# Side-chain replacements in a minibinder against a DUF1579 protein

The target is a DUF1579 domain-containing protein from Nonomuraea, possibly a single domain of it. Its site combines strands bearing aromatic and aliphatic side chains with loops rich in glycine and acidic residues.

Target sequence: MHAGDEFTPPRPDPALRRLDFLVGTWSLTGQFDSTGETGAELRGTATFRWLPGGFFLVHHWSRTFHLDGHLVQDIGYEFYDYIPETDAYRSHFFTNLGGYDETGNKYLGHFDGPELVLIGPVRTTSRPHPDGTITQHTDLPAGPGQWIPWLHTQLHRTG

Starting binder, 63 residues: KRVSLLLLFLYPMNYAKAMREAEEKGITEREDIKEFAIDFFRKKYGYLFSEDEIKNAMSYIFD

Here is the predicted structure of the unmutated complex.
């Protein structure tokens, strides 16, 4: 019996390392784009951690906001991987707000320079900054090829 | 306008679904997309939101 039949475990694609800037524990603040009174403020926490093995980045958030007298708590999980065939990042997400849709609860993404652009039910653009913060802008679809601003958030590392 | 943000924030997946359905039906004119979205949300969330709240949310996006 030749020992050269040893198993070599699969390794994650190196392109996944570009997501390393997200890893950590974060506090977040956000503001909805509003034309009226002071817009609602979103506050919360997020973690991004590699699942053991390195194939999936796991994003967990817990955030709250007051909007028109309603308190909303949004708690969810999102799993990122990479599709080498199309050179695309992918995520699937789940939230306590419900409304799971097999085709709608996912994002496809790419980098535009330093910015991670995810396109799914909304478009989110995440940009790391030299001071260690991350800014995110989220746009709603408004017809073919059209987007309008909806939400912007800031992530500050806490761990 | 505040109501429009609440509606869209709570249910952005359903808004995205309405946009996909409009596109699949070949609805491409902005005003027609707006009316499709109003009807979609009226059917789905009319028990939670008034007609005016739904229309104001869609006007924020399309007007």
């Amino acid at each position: 019996m030749h020992a050269g039949d040893e198993f070599t475990p699969p390794r994650p694609d190196p392109a996944l390392r570009r997501l390393d800037f997200l890893v950590g524990t974060w506090s977040l603040t956000g503001q909805f784009d509003s034309t009226g009174e002071t817009g609602a403020e979103l506050r919360g926490t997020a973690t991004f951690r590699w699942l053991p093995g390195g194939f999936f980045l796991v994003h967990h958030w817990s955030r709250t906001f007051h909007l028109d007298g309603h308190l909303v708590q949004d708690i969810g999980y999102e799993f990122y991987d990479y599709i080498p065939e199309t050179d695309a990042y992918r995520s699937h997400f789940f939230t306590n707000l419900g409304g799971y849709d097999e085709t709608g609860n996912k994002y496809l993404g790419h980098f535009d320079g330093p910015e991670l652009v995810l396109i799914g039910p909304v478009r989110t653009t995440s940009r790391p900054h030299p001071d260690g913060t991350i800014t995110q802008h989220t746009d709603l679809p408004a017809g073919p090829g059209q987007w309008i601003p909806w939400l912007h958030t800031q992530l500050h590392r806490t761990g | 306008k505040r109501v429009s943000l609440l509606l869209l924030f709570l249910y952005p997946m359903n808004y995205a679904k309405a946009m996909r359905e409009a596109e699949e039906k070949g609805i491409t004119e902005r005003e027609d997309i707006k009316e499709f979205a109003i009807d979609f949300f009226r059917k789905k969330y009319g028990y939670l939101f008034s007609e005016d709240e739904i229309k104001n949310a869609m006007s924020y996006i399309f007007d």

All structures and outcomes here are model predictions, and none comes from an experiment.

At the start, the binder's first helix makes most of the contacts, reaching target Phe32, Phe65, Leu67, Pro121, Leu140 and Trp150. Its second and third helices meet the target around Ala142. Each candidate makes replacements in the incumbent, the best binder so far.

## 1. What happens with isoleucine in place of Leu5 and phenylalanine in place of Ala16?

Predicted affinity falls, and the starting design stays. In its first helix, Leu5 rests on target Ser34 and Ala16 on target Pro121. The candidate cannot be placed reliably. Crowding by the ring or isoleucine's lower helix propensity could be responsible, but neither replacement is tested alone.

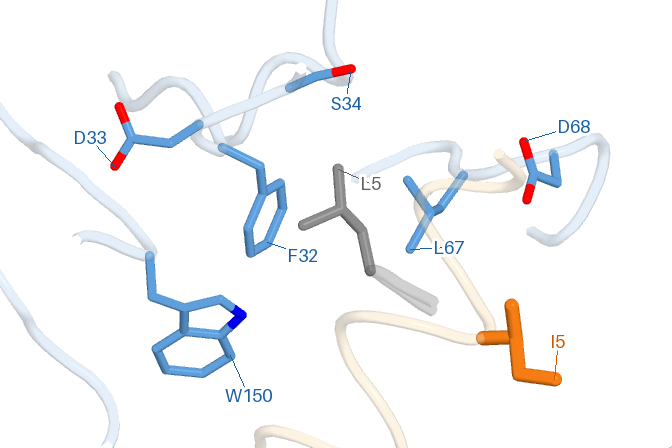
Isoleucine (orange) in place of Leu5 (gray), laid onto the earlier pose, with target residues including Phe32, Ser34 and Leu67 in blue. Dashes in these pictures mark polar contacts in a single prediction; the text follows the consensus of the predictions, so the two can differ.

## 2. What about glutamate in place of Leu8 and methionine in place of Phe9?

Predicted affinity holds level, so neither is kept. Leu8's contact with target Leu140 disappears, as do Phe9's with target Phe32 and Phe65, while binder Met13 gains target Asp101. The contacts do not explain why losing this hydrophobic packing costs so little.

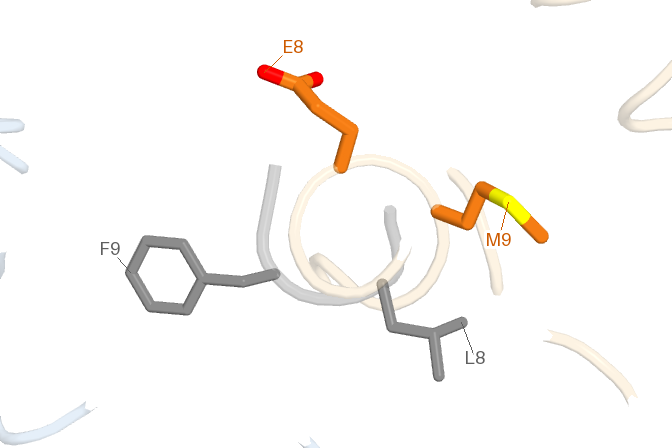
Glutamate in place of Leu8 and methionine in place of Phe9, with the old binder laid onto the new pose and no target residue close enough to draw.

## 3. How does arginine fare in place of Met13?

It leaves predicted affinity about the same and is set aside. Met13 lies against target Phe93, Gly99, Asn105 and Pro121. Arginine occupies much the same area, hydrogen bonding to Asn105 and the Gly99 backbone. Meanwhile binder Arg20 trades its salt bridge with target Asp101 for a hydrogen bond to Thr103, so gains and losses may cancel.

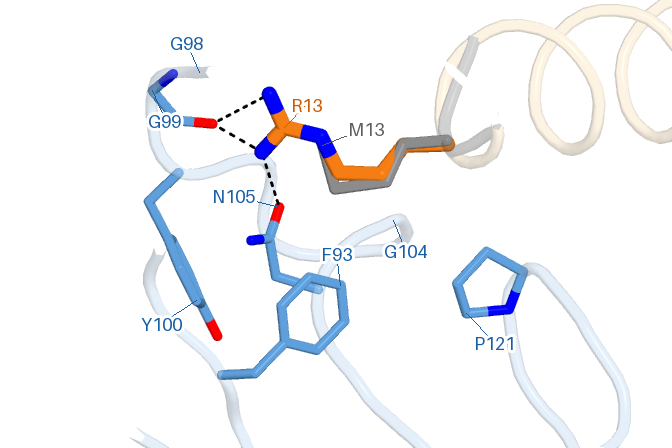
Arginine in place of Met13, with target Phe93, Gly98, Gly99 and Asn105.

## 4. What follows from proline in place of Phe9 and methionine in place of Leu10?

Predicted affinity is essentially unchanged, and the incumbent stays. The binder shifts: Pro9 meets target Phe65 and Leu97, and position 10 leaves target Val72 for Leu97 and Gly99. Binder Leu6, Leu7 and Tyr11 gain contacts as Ala16 and Phe62 lose theirs. Proline tends to disturb helices, but the rearrangement may compensate.

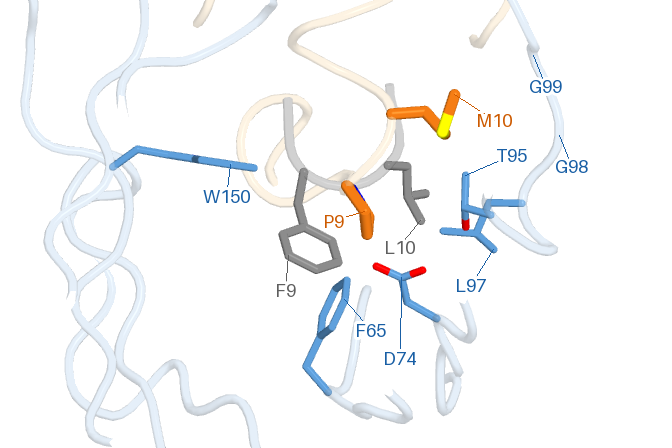
Proline in place of Phe9 and methionine in place of Leu10, with target Phe65, Leu97 and Gly99.

## 5. What about lysine in place of Arg2 and phenylalanine in place of Leu6?

There is no real change in predicted affinity, and both are dropped. Position 2, in the opening loop, stays positive and only grazes target Asp68. Leu6 sits against target Leu67 and His70, whereas phenylalanine finds no lasting partner, suggesting that this packing adds little in the starting pose.

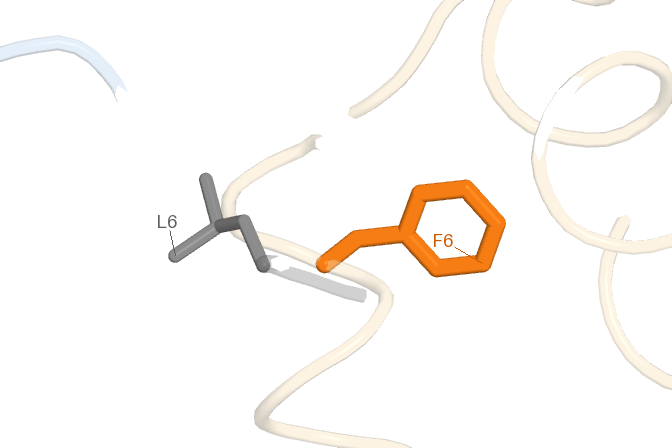
Phenylalanine in place of Leu6, with the old binder laid onto the new pose and no target residue near enough to show.

## 6. How do tyrosine in place of Lys1 and lysine in place of Val3 fare?

Predicted affinity stays about level, so the incumbent remains. Position 1 has no stable contact before or after, and position 3 merely brushes target Asp68 either way. These loop residues probably lie too far out to matter much.

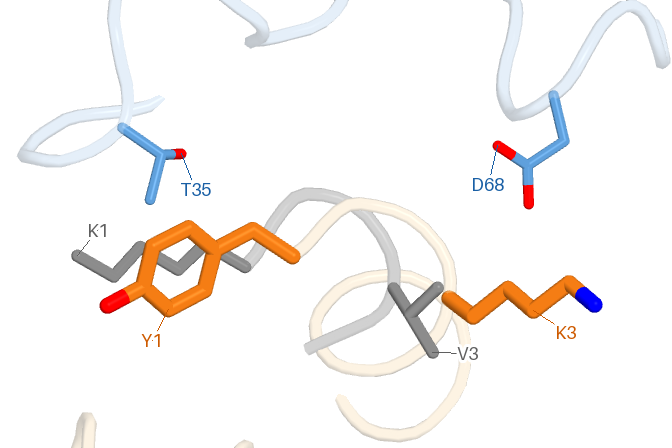
Tyrosine in place of Lys1 and lysine in place of Val3, with target Thr35 and Asp68.

## 7. What does tryptophan do in place of Ile61?

Predicted affinity falls, and isoleucine is retained. From the third helix, Ile61 nestles among target Leu140, Ala142 and Ile148. With tryptophan, no dependable binding arrangement emerges, perhaps because the indole is too bulky for this hydrophobic patch.

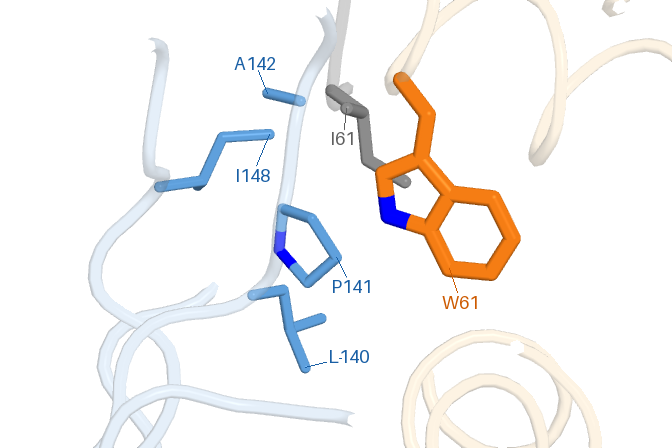
Tryptophan in place of Ile61, with target Leu140, Pro141, Ala142 and Ile148.

## 8. What happens with glutamate in place of Leu5?

The candidate roughly matches the incumbent in predicted affinity and is not adopted. Glutamate gives up leucine's contact with target Ser34 and makes no steady one of its own. Binder Met13 also loses target Asn105, and binder Ile61 loses target Ile148. These contacts seem dispensable here.

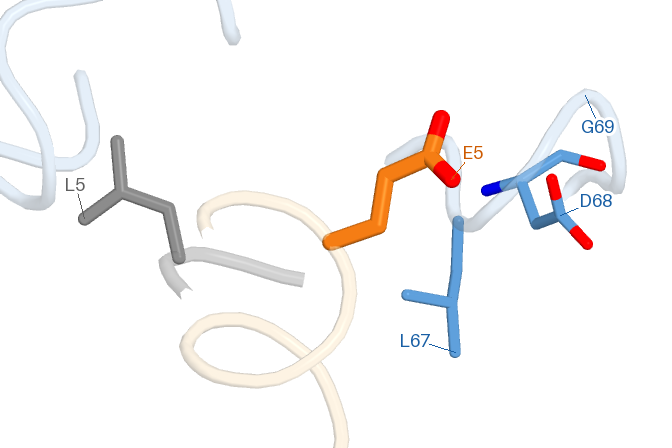
Glutamate in place of Leu5 near target Leu67, Asp68 and Gly69, with the old binder laid onto the new pose.

## 9. How does valine fare in place of Phe9?

Predicted affinity holds steady, and the incumbent is unchanged. Valine still reaches target Phe32 and Phe65 and adds Leu67. A small hydrophobic side chain apparently serves this patch about as well as an aromatic ring.

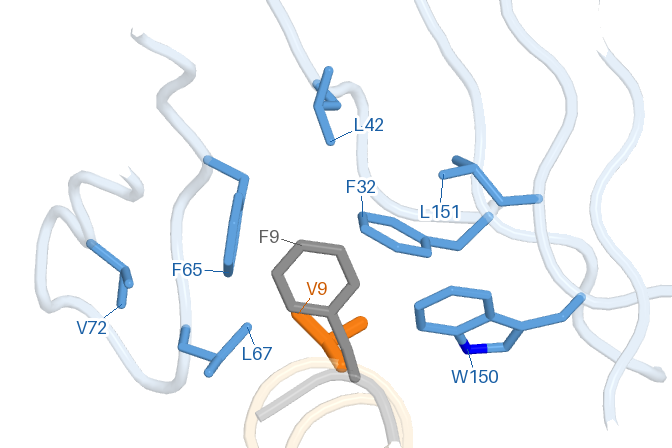
Valine in place of Phe9, with target Phe32, Phe65 and Leu67.

## 10. What about aspartate in place of Leu5 and leucine in place of Phe9?

The pair makes little difference to predicted affinity and is left behind. Position 5 leaves target Ser34 and only skims Leu67, while position 9 exchanges target Phe32 and Phe65 for Leu67. Binder Met13 loses target Asn105. Neither original side chain appears essential.

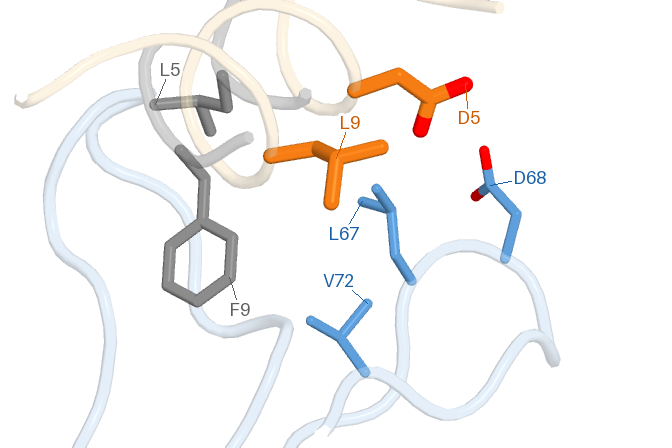
Aspartate in place of Leu5 and leucine in place of Phe9 near target Leu67, Asp68 and Val72, with the old binder laid onto the new pose.

## 11. What follows from arginine in place of Phe9 and tyrosine in place of Pro12?

Predicted affinity rises sharply, and this candidate becomes the incumbent. Arg9 leaves the target phenylalanines for a salt bridge with target Asp74. Where Pro12 touches only target Trp150, Tyr12 spreads across Pro121, Val122, Leu140 and Trp150. The ring plausibly fills a hydrophobic hollow, and removing proline may steady the helix, but the two replacements cannot be credited separately.

The pose also moves. Binder Ser4 and the Leu5 backbone now hydrogen bond to target Asp68, and Leu5 meets target Phe32. Binder Met13 and Ala16 lose target Asn105 and Pro121 respectively, and binder Tyr15 loses its hydrogen bond to the target Pro141 backbone.

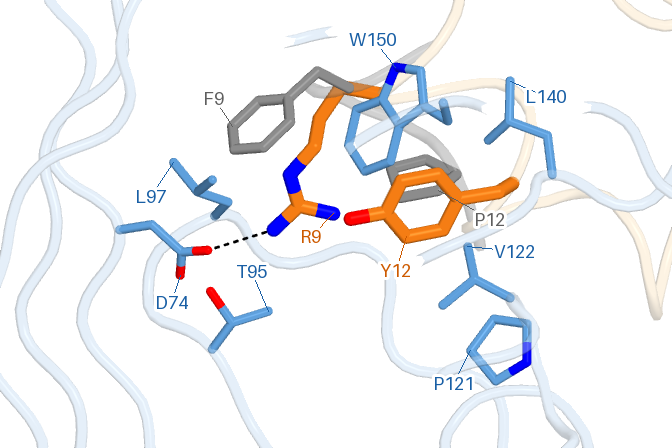
Arginine in place of Phe9 and tyrosine in place of Pro12, with target Asp74, Pro121, Val122, Leu140 and Trp150.

## 12. What does leucine do in place of Arg30?

Predicted affinity falls steeply, so arginine stays. Arg30 reaches from the second helix to hydrogen bond with the backbone of target Ala142. Leucine's side chain cannot do this, and the candidate has no trustworthy placement, which suggests that the arginine helps anchor the binder.

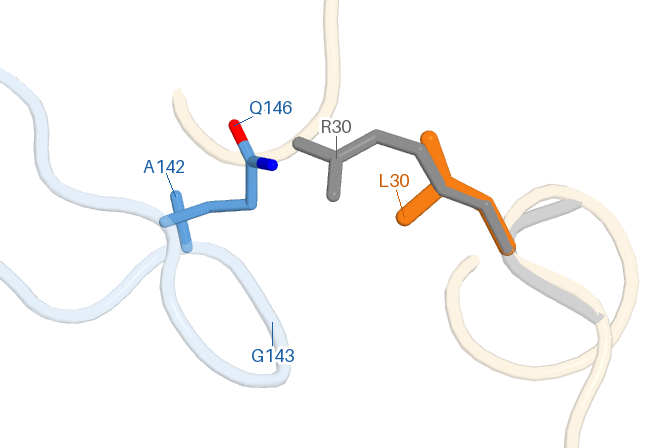
Leucine in place of Arg30, laid onto the earlier pose beside target Ala142, Gly143 and Gln146.

## 13. What happens with phenylalanine in place of Tyr15?

A large fall in predicted affinity rules it out. The Tyr15 ring lies on target Pro141, and the residue hydrogen bonds to the backbone of target Gly143. Phenylalanine lacks only the hydroxyl, yet the pose becomes uncertain, so that bond probably matters greatly.

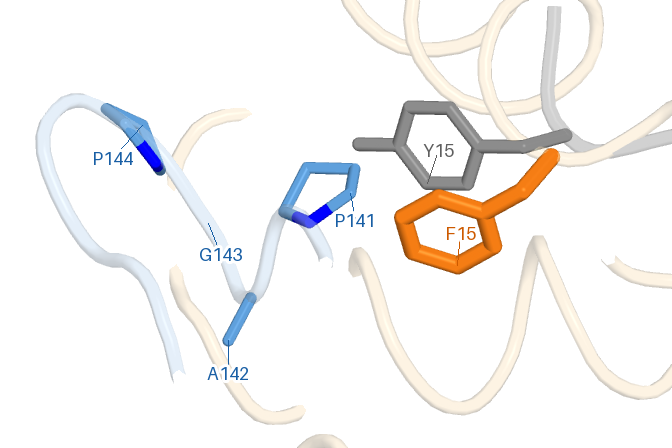
Phenylalanine in place of Tyr15, with target Pro141, Ala142, Gly143 and Pro144.

## 14. How do glutamine in place of Val3 and histidine in place of Tyr60 fare?

Predicted affinity falls a long way, and both are discarded. Position 3 loses only faint contacts. In the third helix, Tyr60 lies against target Ser34 and Ile148, whereas histidine scarcely reaches Ser34. The binder shifts, and despite new contacts from its Arg9, Met13 and Tyr15, its Ser4 loses target Asp68 and its Leu5 loses target Phe32 and Leu67. Losing tyrosine seems the likelier cause, though it is not isolated.

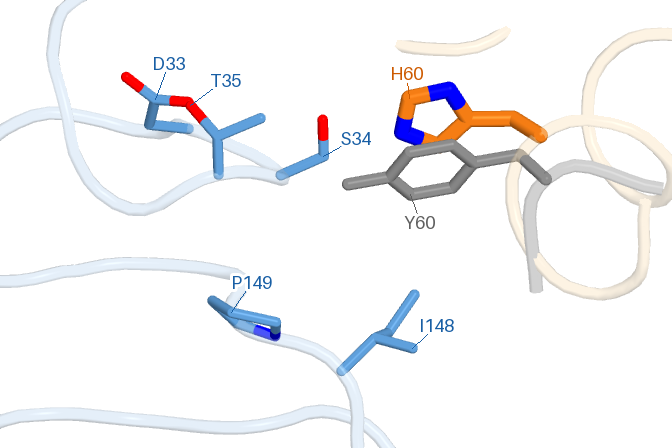
Histidine in place of Tyr60, with target Asp33, Ser34, Ile148 and Pro149.

## 15. What does histidine do in place of Ala16?

Predicted affinity rises, and histidine is carried forward. Alanine only grazes target Asp101 and Gly104, while histidine hydrogen bonds to the backbone of target Gly120. Binder Met13 also gains target Tyr100. A longer, polar side chain seems suited to these loops, where backbone groups are available as partners.

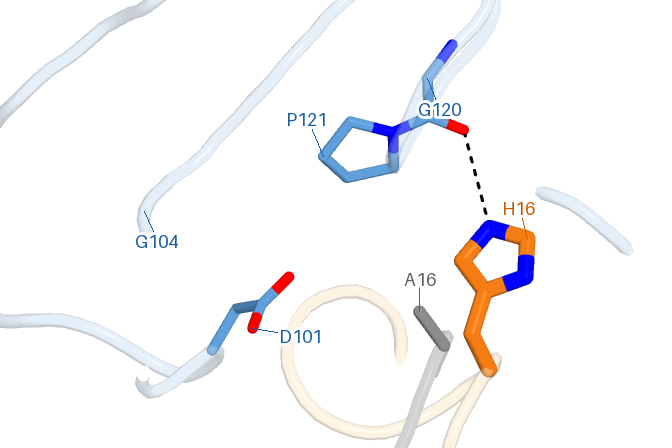
Histidine in place of Ala16, with target Asp101, Gly104, Gly120 and Pro121.

## 16. What about asparagine in place of Leu5 and arginine in place of Met13?

With this pair predicted affinity rises, giving a new incumbent. Leu5 rests on target Phe32 and Leu67. Asparagine keeps Phe32 and the backbone bond to target Asp68, and adds hydrogen bonds to target Ser34 and Trp150. Met13 lies on target Gly99 and Tyr100, whereas arginine hydrogen bonds to the Gly98 and Gly99 backbone.

Binder Leu6 gains target Asp68, though His16 loses its bond to target Gly120 and Ile61 parts from target Ile148. The new hydrogen bonds plausibly outweigh these losses. Arginine alone is neutral in candidate 3, so the gain may depend on asparagine, the changed pose or both.

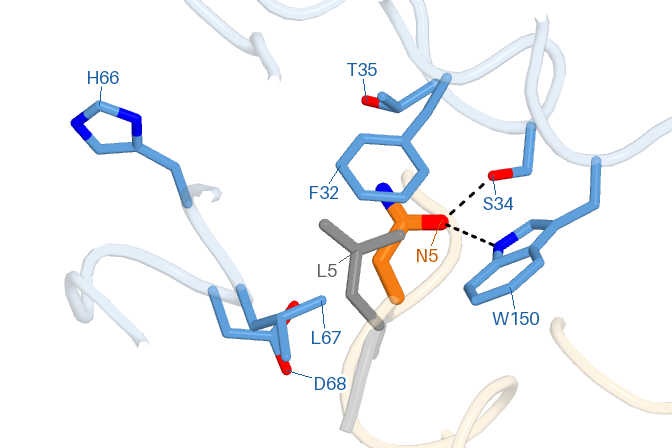
Asparagine in place of Leu5, with target Phe32, Ser34, Asp68 and Trp150.

## 17. How does phenylalanine fare in place of Ala37?

Predicted affinity hardly moves, and alanine remains. Neither side chain at this second-helix position makes a lasting contact with the target. Elsewhere, binder Met19 gains target Pro144 and binder Leu6 loses target Asp68, apparently an even trade.

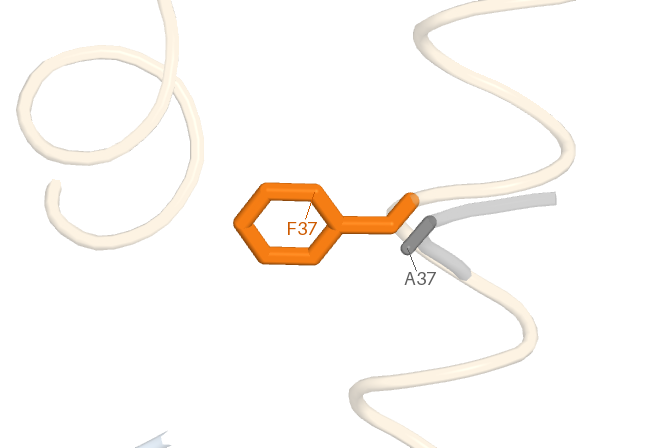
Phenylalanine in place of Ala37, with no target residue close enough to draw.

## 18. What follows from tyrosine in place of Leu6 and leucine in place of Tyr15?

Predicted affinity falls heavily, and the incumbent stands. There, Leu6 lies against target Leu67 and Asp68, and Tyr15 engages target Pro141 and Gly143. The candidate finds no convincing pose. Losing Tyr15 could be enough, given candidate 13, but the larger residue at position 6 may contribute.

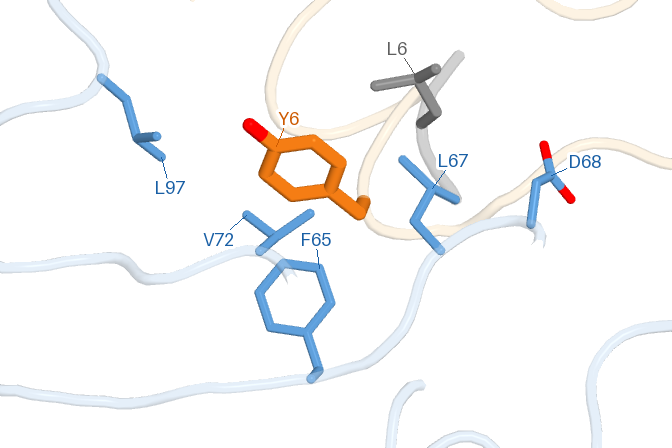
Tyrosine in place of Leu6, with target Phe65, Leu67, Asp68 and Val72.

## Which design comes out best, and what does this target want?

Candidate 16 is the best overall, with a confidently modelled interface and predicted affinity far above the start. It carries the replacements Asn5, Arg9, Tyr12, Arg13 and His16.

Final binder: KRVSNLLLRLYYRNYHKAMREAEEKGITEREDIKEFAIDFFRKKYGYLFSEDEIKNAMSYIFD

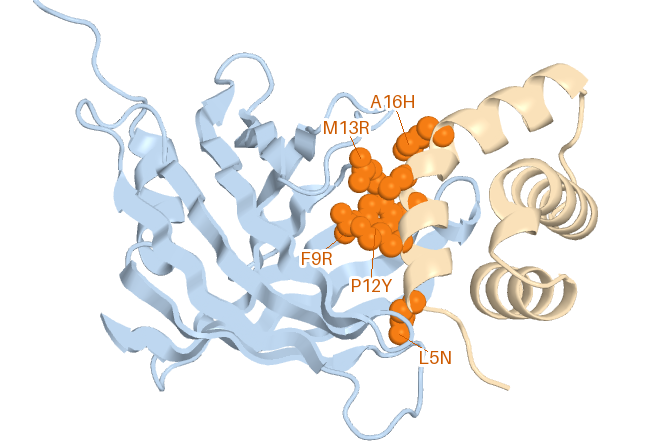
The final complex, with the target pale blue, the binder pale orange and side chains that differ from the start as orange spheres.

The predictions favor a first helix with a hydrophobic center and polar flanks. At the center, binder Tyr12 covers target Pro121, Val122, Leu140 and Trp150, with binder Leu8 alongside. Binder Arg9 ends up against target Trp150 without its earlier salt bridge, so the need for its charge is unproven. On one flank, a small amide at position 5 bonds to target Ser34 and Trp150, while binder Ser4 and Arg2 pair with target Asp68 and Glu37. On the other, polar and basic side chains suit the loops: binder Arg13 bonds to the backbone of target Gly98 and Gly99, His16 rests on target Glu102 and Thr103, and Arg20 forms a salt bridge with that glutamate.

The predictions also favor hydrogen-bond donors facing the backbone of target Gly143 and Ala142, supplied by binder Tyr15 and Arg30, with tyrosine at 60 and a moderately sized aliphatic residue at 61. They argue against removing either donor, putting tryptophan at 61 and, less certainly, putting histidine at 60. Replacements at binder positions 1 and 37, which lack steady target contact, offer little predicted gain.